The target is a phasin domain-containing protein from an unclassified Ensifer, or possibly one domain of it: MYWAAYSTFLLQETACPELVQKVGARYFTEWKAELLKDAEHDGYSRNQVVSMGTMGFDEMRPKLGDEANRTKFCADAATSQP

The starting binder is a nanobody of 121 residues: QVQLVESGGGLVQAGGSLRLSCAASGYISGLKAMGWFRQAPGKEREGVAAMFLVLDSPLYADSVKGRFTISRDKGKNTVYLQMDSLKPEDTATYYCAAVDMRIGRPVKFHWGQGTQVTVSS

Predicted starting complex, target first:
């Protein structure tokens, strides 16, 4: 599941400009790096996480070309449930 | 707490099929994806398939594309893995997993107890 989290960071960073402005551009760089460290510590291949994460990004990104989908995705991304 | 309950593993002949189920309950509103990883003894954990929950978008590892299908029942917060054309190399313990992602928090993973899938020649 590390690769699904990696895909999600890539999608949020590229599709959600309001979120990027809120958290800053370095947020995604730093959290992706931390995710990959955690994946290696848990016995996952770093290269496999990046490869699979990029594939998930490529699969989802066209769906976010539709404005309704992008709005739903970015609203969900911005919501932190207690 | 998020609880994941999985079922559907077993022994099957090569070329056969199995269907795995995973139901999520508890604090599930933070989940961004649900899916499956597998591990055979002495091997690295391998991602198999995931469902991105916001748009019900599937993703598959190359090794299972065209043979495995992930699907979702929103009403029950359940994902399924239909495994067709099974091969001996698919033999592993399969774990349902979920990804909890919140802004400003470390990514958190949840997984179940695992279910054994054994594919004989």
């Amino acid at each position: 599941m590390y690769w699904a989290a990696y895909s999600t960071f890539l999608l949020q960073e590229t599709a959600c400009p309001e979120l990027v402005q809120k958290v800053g551009a370095r947020y995604f760089t730093e959290w992706k790096a931390e995710l990959l460290k955690d994946a290696e510590h848990d016995g996952y291949s770093r290269n496999q996480v990046v490869s699979m994460g990029t594939m998930g990004f490529d699969e989802m990104r066209p769906k976010l070309g539709d404005e309704a989908n992008r709005t739903k995705f970015c609203a969900d991304a911005a919501t932190s449930q207690p | 707490q998020v609880q994941l309950v999985e079922s559907g593993g077993g022994l099957v002949q090569a070329g056969g099929s199995l269907r795995l189920s995973c139901a999520a309950s508890g604090y599930i509103s933070g989940l961004k994806a649900m899916g499956w990883f597998r591990q055979a003894p002495g091997k690295e954990r391998e991602g198999v398939a995931a469902m991105f929950l916001v748009l019900d978008s599937p993703l598959y590892a190359d090794s299972v594309k065209g043979r495995f299908t992930i699907s979702r029942d929103k009403g029950k917060n359940t994902v399924y893995l239909q495994m067709d054309s099974l091969k001996p190399e698919d033999t592993a313990t399969y774990y349902c997993a979920a990804v909890d992602m919140r802004i400003g928090r470390p990514v958190k993973f949840h997984w179940g107890q695992g279910t054994q899938v054994t594919v004989s020649s």

The site is mostly helical. On the target, it includes the stretch from Met1 to Gln12, the largely hydrophobic Val23, Tyr27, Trp31 and Leu35, a region spanning Met55 to Asp76, and the tail around Ser80. All structures and outcomes here are computed, and none has been checked by experiment.

Numbering is sequential along each chain rather than by an antibody scheme. Swapped residues always belong to the nanobody, and their contact partners to the target. Each mutant is built on and compared with the baseline, the best design so far.

Q: What happens with Val99 to Ala and Arg102 to Gly, both in CDR3?

A: Predicted affinity is about the same, and the baseline stays. Ala99 gives up valine's packing against target Met1 and Ala5, and Gly102 loses a hydrogen bond to the Gln81 backbone. Binder Phe109 picks up Ala5, which may compensate.

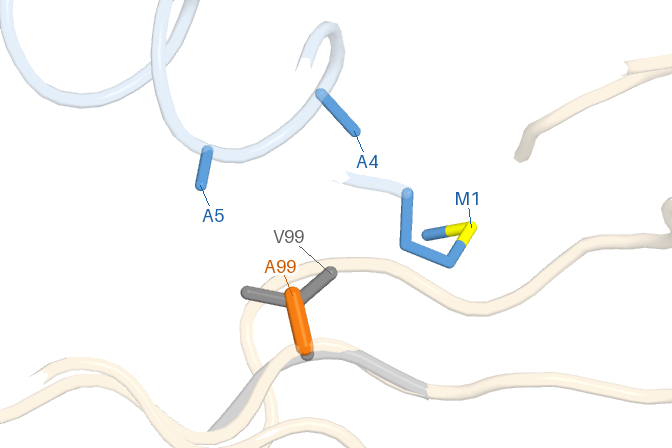
Val99 to Ala near target Met1, Ala4 and Ala5, with the old side chain gray, the new one orange and target residues blue. Here and below, any dashes link polar atoms that lie close in one sampled model; the text follows the consensus of the predictions, so the two can differ.

Q: How does a mutant with Ser57 to Thr in CDR2, plus Met101 to Trp and Ile103 to Pro in CDR3, fare?

A: It ranks lower. Thr57 keeps the hydrogen bond to target Lys63. Trp101 trades Ala5 and Thr8 for Gln12, Tyr27 and Ala77, while Pro103 only grazes Leu19 and Tyr27, where isoleucine packs. Binder Val99 also loses its packing, so the CDR3 swaps may unseat the loop.

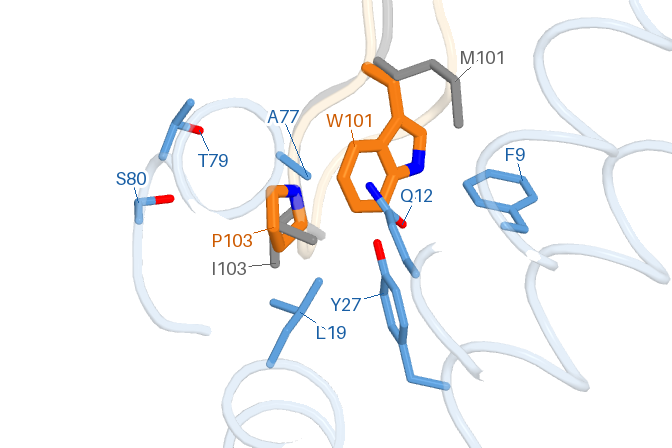
Met101 to Trp and Ile103 to Pro, with target Phe9, Gln12, Leu19 and Tyr27.

Q: What about Ser57 to Gly and Leu59 to Tyr in CDR2?

A: Predicted affinity increases, making this the baseline. Gly57 drops the hydrogen bond to target Lys63, and Tyr59 keeps Trp3 while leaving Met55 and Gly56. Nearby, binder Phe52 gains Trp3 and binder Leu55 gains Lys63 and Leu64. The loop may settle more snugly, though neither swap can take sole credit.

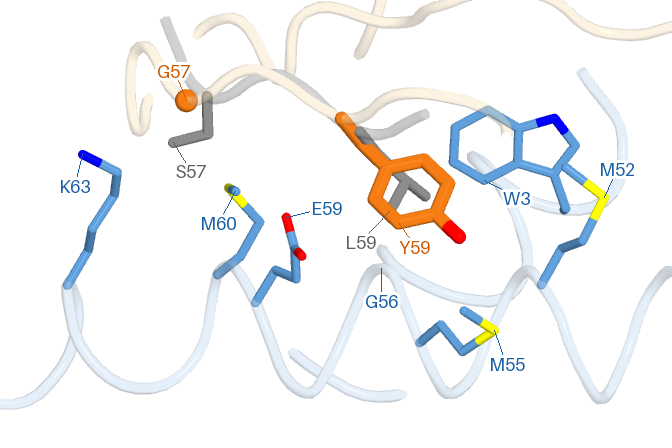
Ser57 to Gly and Leu59 to Tyr, with target Trp3, Met55, Met60 and Lys63.

Q: Where do Leu55 to Thr in CDR2 and Ala97 to Val in CDR3 leave the design?

A: It scores below the baseline. The shorter, more polar Thr55 retains target Met60 and Lys63 but loses the hydrophobic Leu64 and Phe73. Binder Lys32 also loses its salt bridge to Asp76. Val97's new packing on Met1 apparently cannot make up for this.

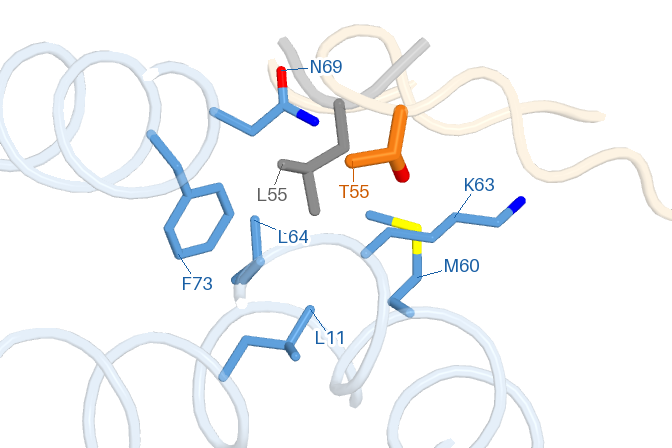
Leu55 to Thr, with target Met60, Lys63, Leu64 and Phe73.

Q: What follows from Ser29 to Asn in CDR1 and Phe109 to Ile in CDR3?

A: This mutant is predicted to bind more tightly and becomes the baseline. Asn29 forms a backbone hydrogen bond with target Ser80, and Ile109 covers Met1 and Tyr2 as phenylalanine does. Binder Arg105 gains Pro82, so a better hold on the target's tail is one possible explanation.

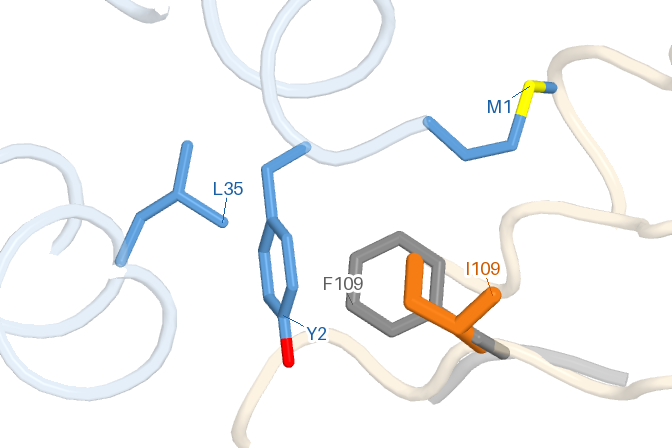
Phe109 to Ile, with target Met1, Tyr2 and Leu35.

Q: How do Asn29 to Tyr and Lys32 to Arg in CDR1 work with Arg105 to Ile in CDR3?

A: Predicted affinity decreases. Arg32 preserves the salt bridge to target Asp76 but lacks lysine's contacts with Thr8 and Ser80. Tyr29 finds no lasting partner, and Ile105 leaves Pro82. The looser hold on the tail may contribute.

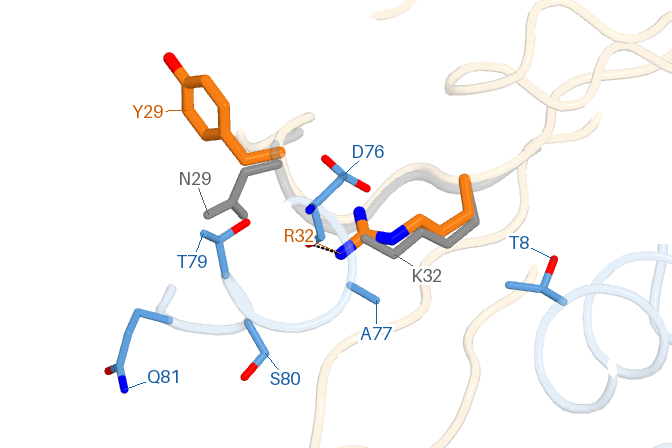
Asn29 to Tyr and Lys32 to Arg, with target Thr8, Asp76 and Ser80.

Q: What do the CDR3 swaps Ile103 to Pro and Ile109 to Phe do?

A: Predicted affinity is much lower. Pro103 keeps target Ala78 but loses Tyr27, whereas Phe109 keeps Met1 and Tyr2 and adds Leu35. Earlier baselines carry Phe109, so proline is the likelier cause: it offers less hydrophobic reach and constrains the backbone.

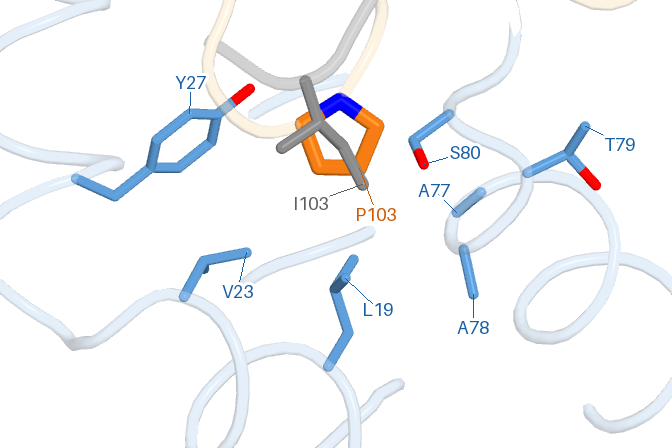
Ile103 to Pro, with target Val23, Tyr27 and Ala78.

Q: And if Ile103 to Val is paired with Gly104 to Pro in CDR3?

A: The mutant ranks far lower. The shorter Val103 keeps target Tyr27 but loses Ala78. Pro104, lacking a backbone NH, gives up glycine's hydrogen bond to Tyr27. New backbone bonds to Gln81 and Trp31 suggest a rearranged loop that fits less well.

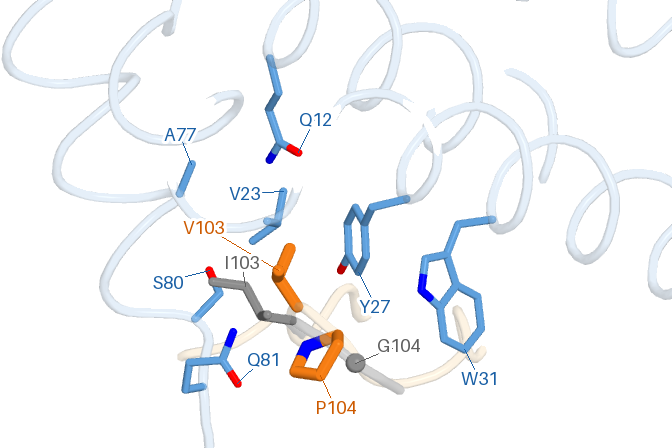
Ile103 to Val and Gly104 to Pro, with target Tyr27, Trp31 and Gln81.

Q: What is the effect of Gly35 to Glu in CDR1 and Asp56 to Leu in CDR2?

A: The design is predicted to bind far more weakly. Glu35 packs against target Met1 and hydrogen-bonds to Trp3, but placing a charge among such hydrophobic residues is probably costly. Position 56 only brushes Lys63 before and after, though binder Leu55 loses its backbone bond to that lysine.

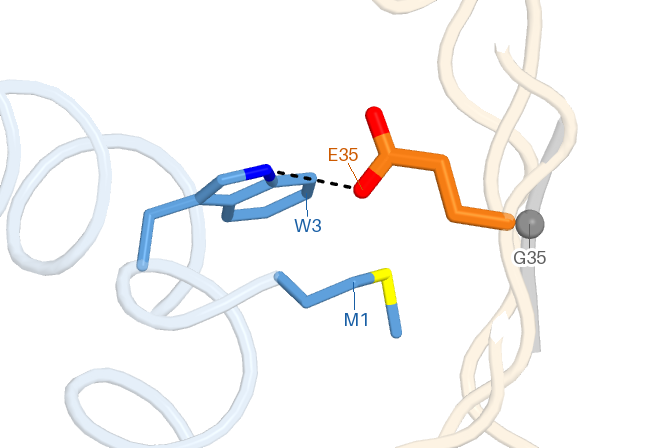
Gly35 to Glu, with target Met1 and Trp3.

Q: How does the design respond to Asp56 to Ser in CDR2 and Arg105 to Phe in CDR3?

A: It ranks about level, so the baseline stands. Ser56 stays at the fringe, and Phe105 gives up target Pro82. Binder Asn29 and Lys32 both lose their hydrogen bonds to Ser80, which suggests these tail contacts matter less than they first appear to.

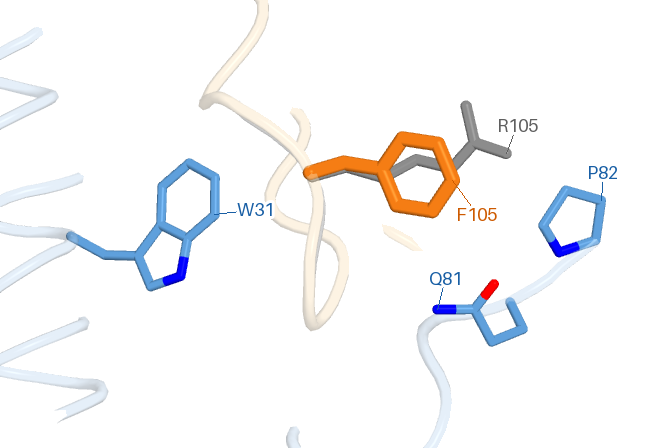
Arg105 to Phe, with target Trp31, Gln81 and Pro82.

Q: What comes of Leu55 to Tyr in CDR2 and Arg105 to Lys in CDR3?

A: Predicted affinity is lower. Tyr55 keeps leucine's packing partners and adds a hydrogen bond to the target's Asn69 backbone, but loses the backbone bond to Lys63. Lys105 leaves Pro82, and binder Ile103 leaves Ala78. The ring may fit poorly despite its extra reach.

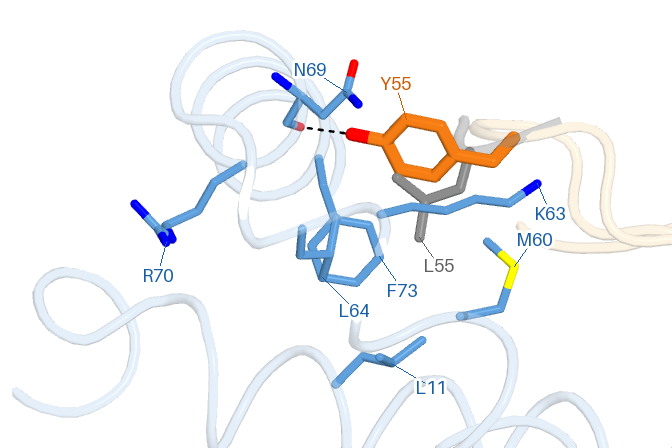
Leu55 to Tyr, with target Lys63, Leu64, Asn69 and Phe73.

Q: How does Asp56 to Tyr in CDR2 combine with Ile103 to Pro in CDR3?

A: The mutant scores far below the baseline. Tyr56 gains a backbone hydrogen bond with target Lys63, but Pro103 shifts from Tyr27 and Ala78 to the polar Ser80 and Gln81. Proline here again accompanies a decline, plausibly because it leaves the aromatic ring uncovered.

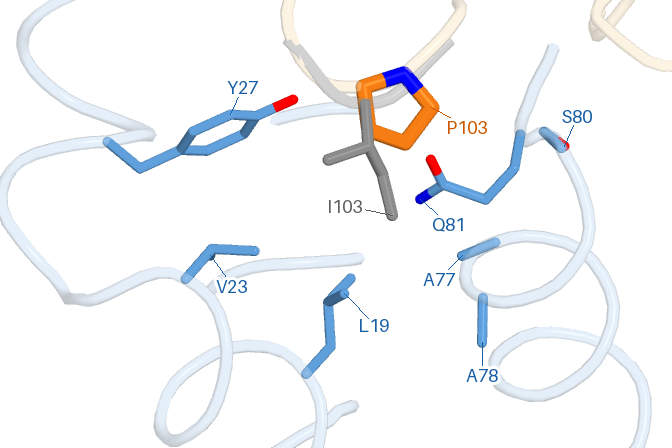
Ile103 to Pro, with target Tyr27, Ala78, Ser80 and Gln81.

Q: What about Leu55 to Trp in CDR2 with Pro106 to Met in CDR3?

A: Predicted affinity decreases sharply. Trp55 packs on the same target residues as leucine but loses the Lys63 backbone bond, and Met106 still meets Trp31. Binder Val54 loses Asp76 and binder Ile103 loses Ala78. Tryptophan's bulk or the loss of proline's rigidity could be responsible.

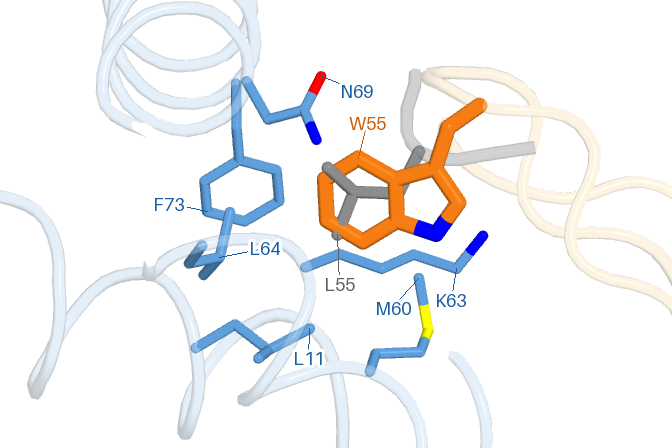
Leu55 to Trp, with target Met60, Lys63, Leu64 and Phe73.

Q: What happens when Asn29 to Ser and Tyr59 to Leu restore the starting residues in CDR1 and CDR2?

A: Predicted affinity is essentially unchanged, and the baseline is kept. Ser29 loses the bond to target Ser80, while Leu59 holds Trp3 and trades Met52 for Glu59 and Met60. Unless their effects cancel, neither Asn29 nor Tyr59 seems essential.

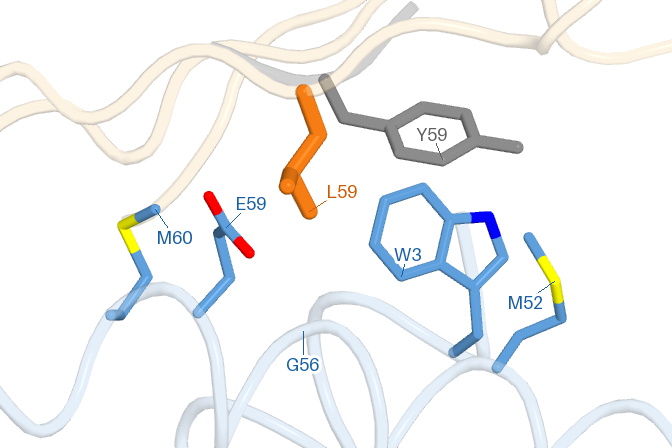
Tyr59 to Leu, with target Trp3, Met52, Glu59 and Met60.

Q: How do Arg102 to His and Val107 to Leu in CDR3 compare with the baseline?

A: They rank far lower. His102 moves from target Pro82 to a hydrogen bond with the Ser80 backbone. Leu107 keeps Ala5 and Leu35 but exchanges Phe9 for Tyr2. Since glycine is tolerated at 102 in an earlier mutant, a poor fit of the longer leucine is the more tempting explanation.

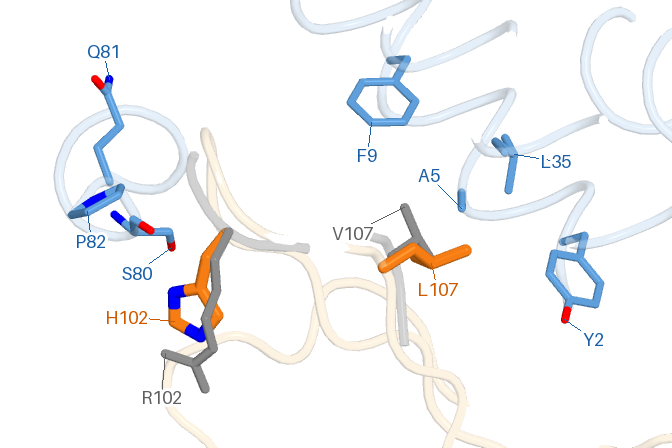
Arg102 to His and Val107 to Leu, with target Tyr2, Phe9, Leu35 and Ser80.

Q: What do Leu55 to Phe in CDR2 and Ala97 to Pro in CDR3 bring?

A: This mutant is predicted to bind more weakly. Phe55 retains leucine's packing partners but, like the other rings, lacks the backbone bond to target Lys63. Pro97 gains Met1, yet may strain its strand. Either swap could be the cause.

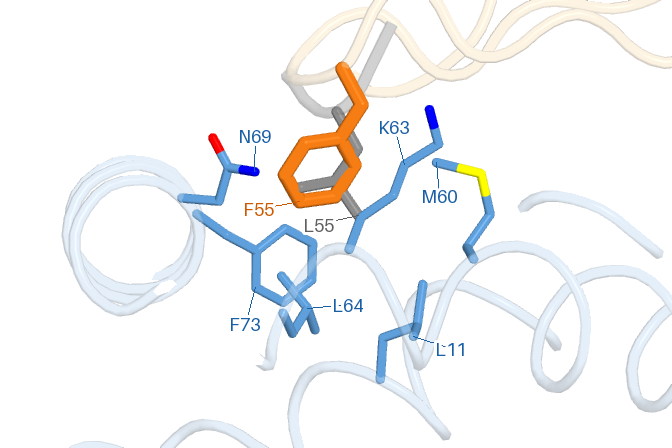
Leu55 to Phe, with target Met60, Lys63, Leu64 and Phe73.

Q: What is the result of Phe52 to Leu in CDR2 and Ile103 to Val in CDR3?

A: Predicted affinity is lower. Phenylalanine spans target Trp3, Ala4, Ser7 and Met60, whereas Leu52 packs only against Phe73. Val103 again loses Ala78. Both smaller side chains probably leave hydrophobic surface less well covered.

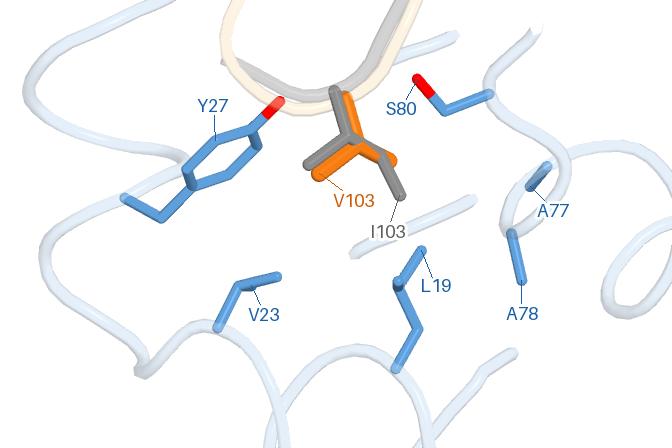
Ile103 to Val, with target Val23, Tyr27 and Ala78.

Q: How does a mutant fare with Ala33 to Val in CDR1, Pro58 to Ala in CDR2 and Ile109 to Phe in CDR3?

A: It scores above the baseline and replaces it. Val33 packs against target Ala4, which alanine only skims. Ala58 remains peripheral, Phe109 keeps Met1 and Tyr2, and the hydrogen bonds to Ser80 disappear. Filling space beside Ala4 may help, but the swaps are not tested separately.

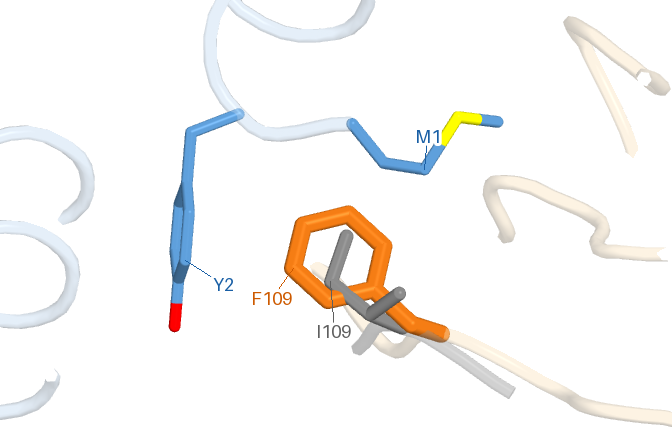
Ile109 to Phe, with target Met1 and Tyr2.

That mutant is the best overall, ranking far higher than the start with a confidently predicted interface. It carries Ser29 to Asn, Ala33 to Val, Ser57 to Gly, Pro58 to Ala and Leu59 to Tyr, with Phe109 restored.

Its sequence is: QVQLVESGGGLVQAGGSLRLSCAASGYINGLKVMGWFRQAPGKEREGVAAMFLVLDGAYYADSVKGRFTISRDKGKNTVYLQMDSLKPEDTATYYCAAVDMRIGRPVKFHWGQGTQVTVSS

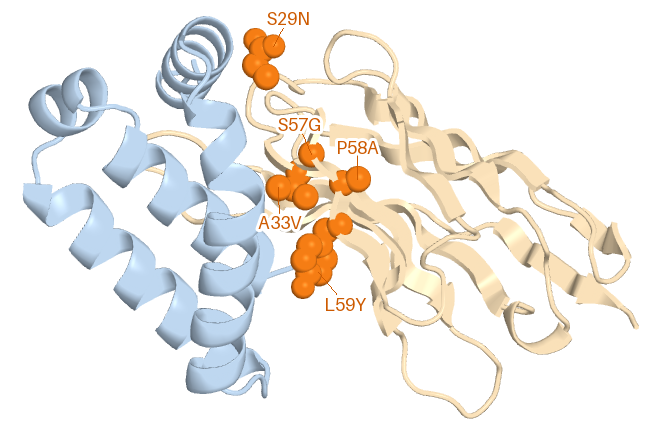
The whole final complex, with the target pale blue, the binder pale orange and side chains that differ from the start as orange spheres.

The predictions favor closely fitted hydrophobic side chains against this target, although every mutant combines swaps, so single-position preferences are inferences. In CDR3, they favor Ile103 against target Tyr27 and Ala78, a flexible Gly104 bonding to Tyr27, Pro106 against Trp31, and compact Val107 and flexible Met101 against Ala5 and Phe9. At binder position 109, either phenylalanine or isoleucine can cover Met1 and Tyr2.

In the other loops, they favor aromatic Phe52 across target Trp3, Ala4 and Met60, medium-sized Leu55 against Leu64 and Phe73, and Lys32 paired with Asp76. Val33 beside target Ala4 and glycine at binder position 57 both come with gains, while hydrogen bonds to target Ser80 appear dispensable.

The swaps to avoid on the binder, going by these predictions, are proline or valine at 103, proline at 104, threonine or an aromatic ring at 55, leucine at 52 or 107, and glutamate at 35. Added contacts alone are a poor guide to whether a design ranks higher.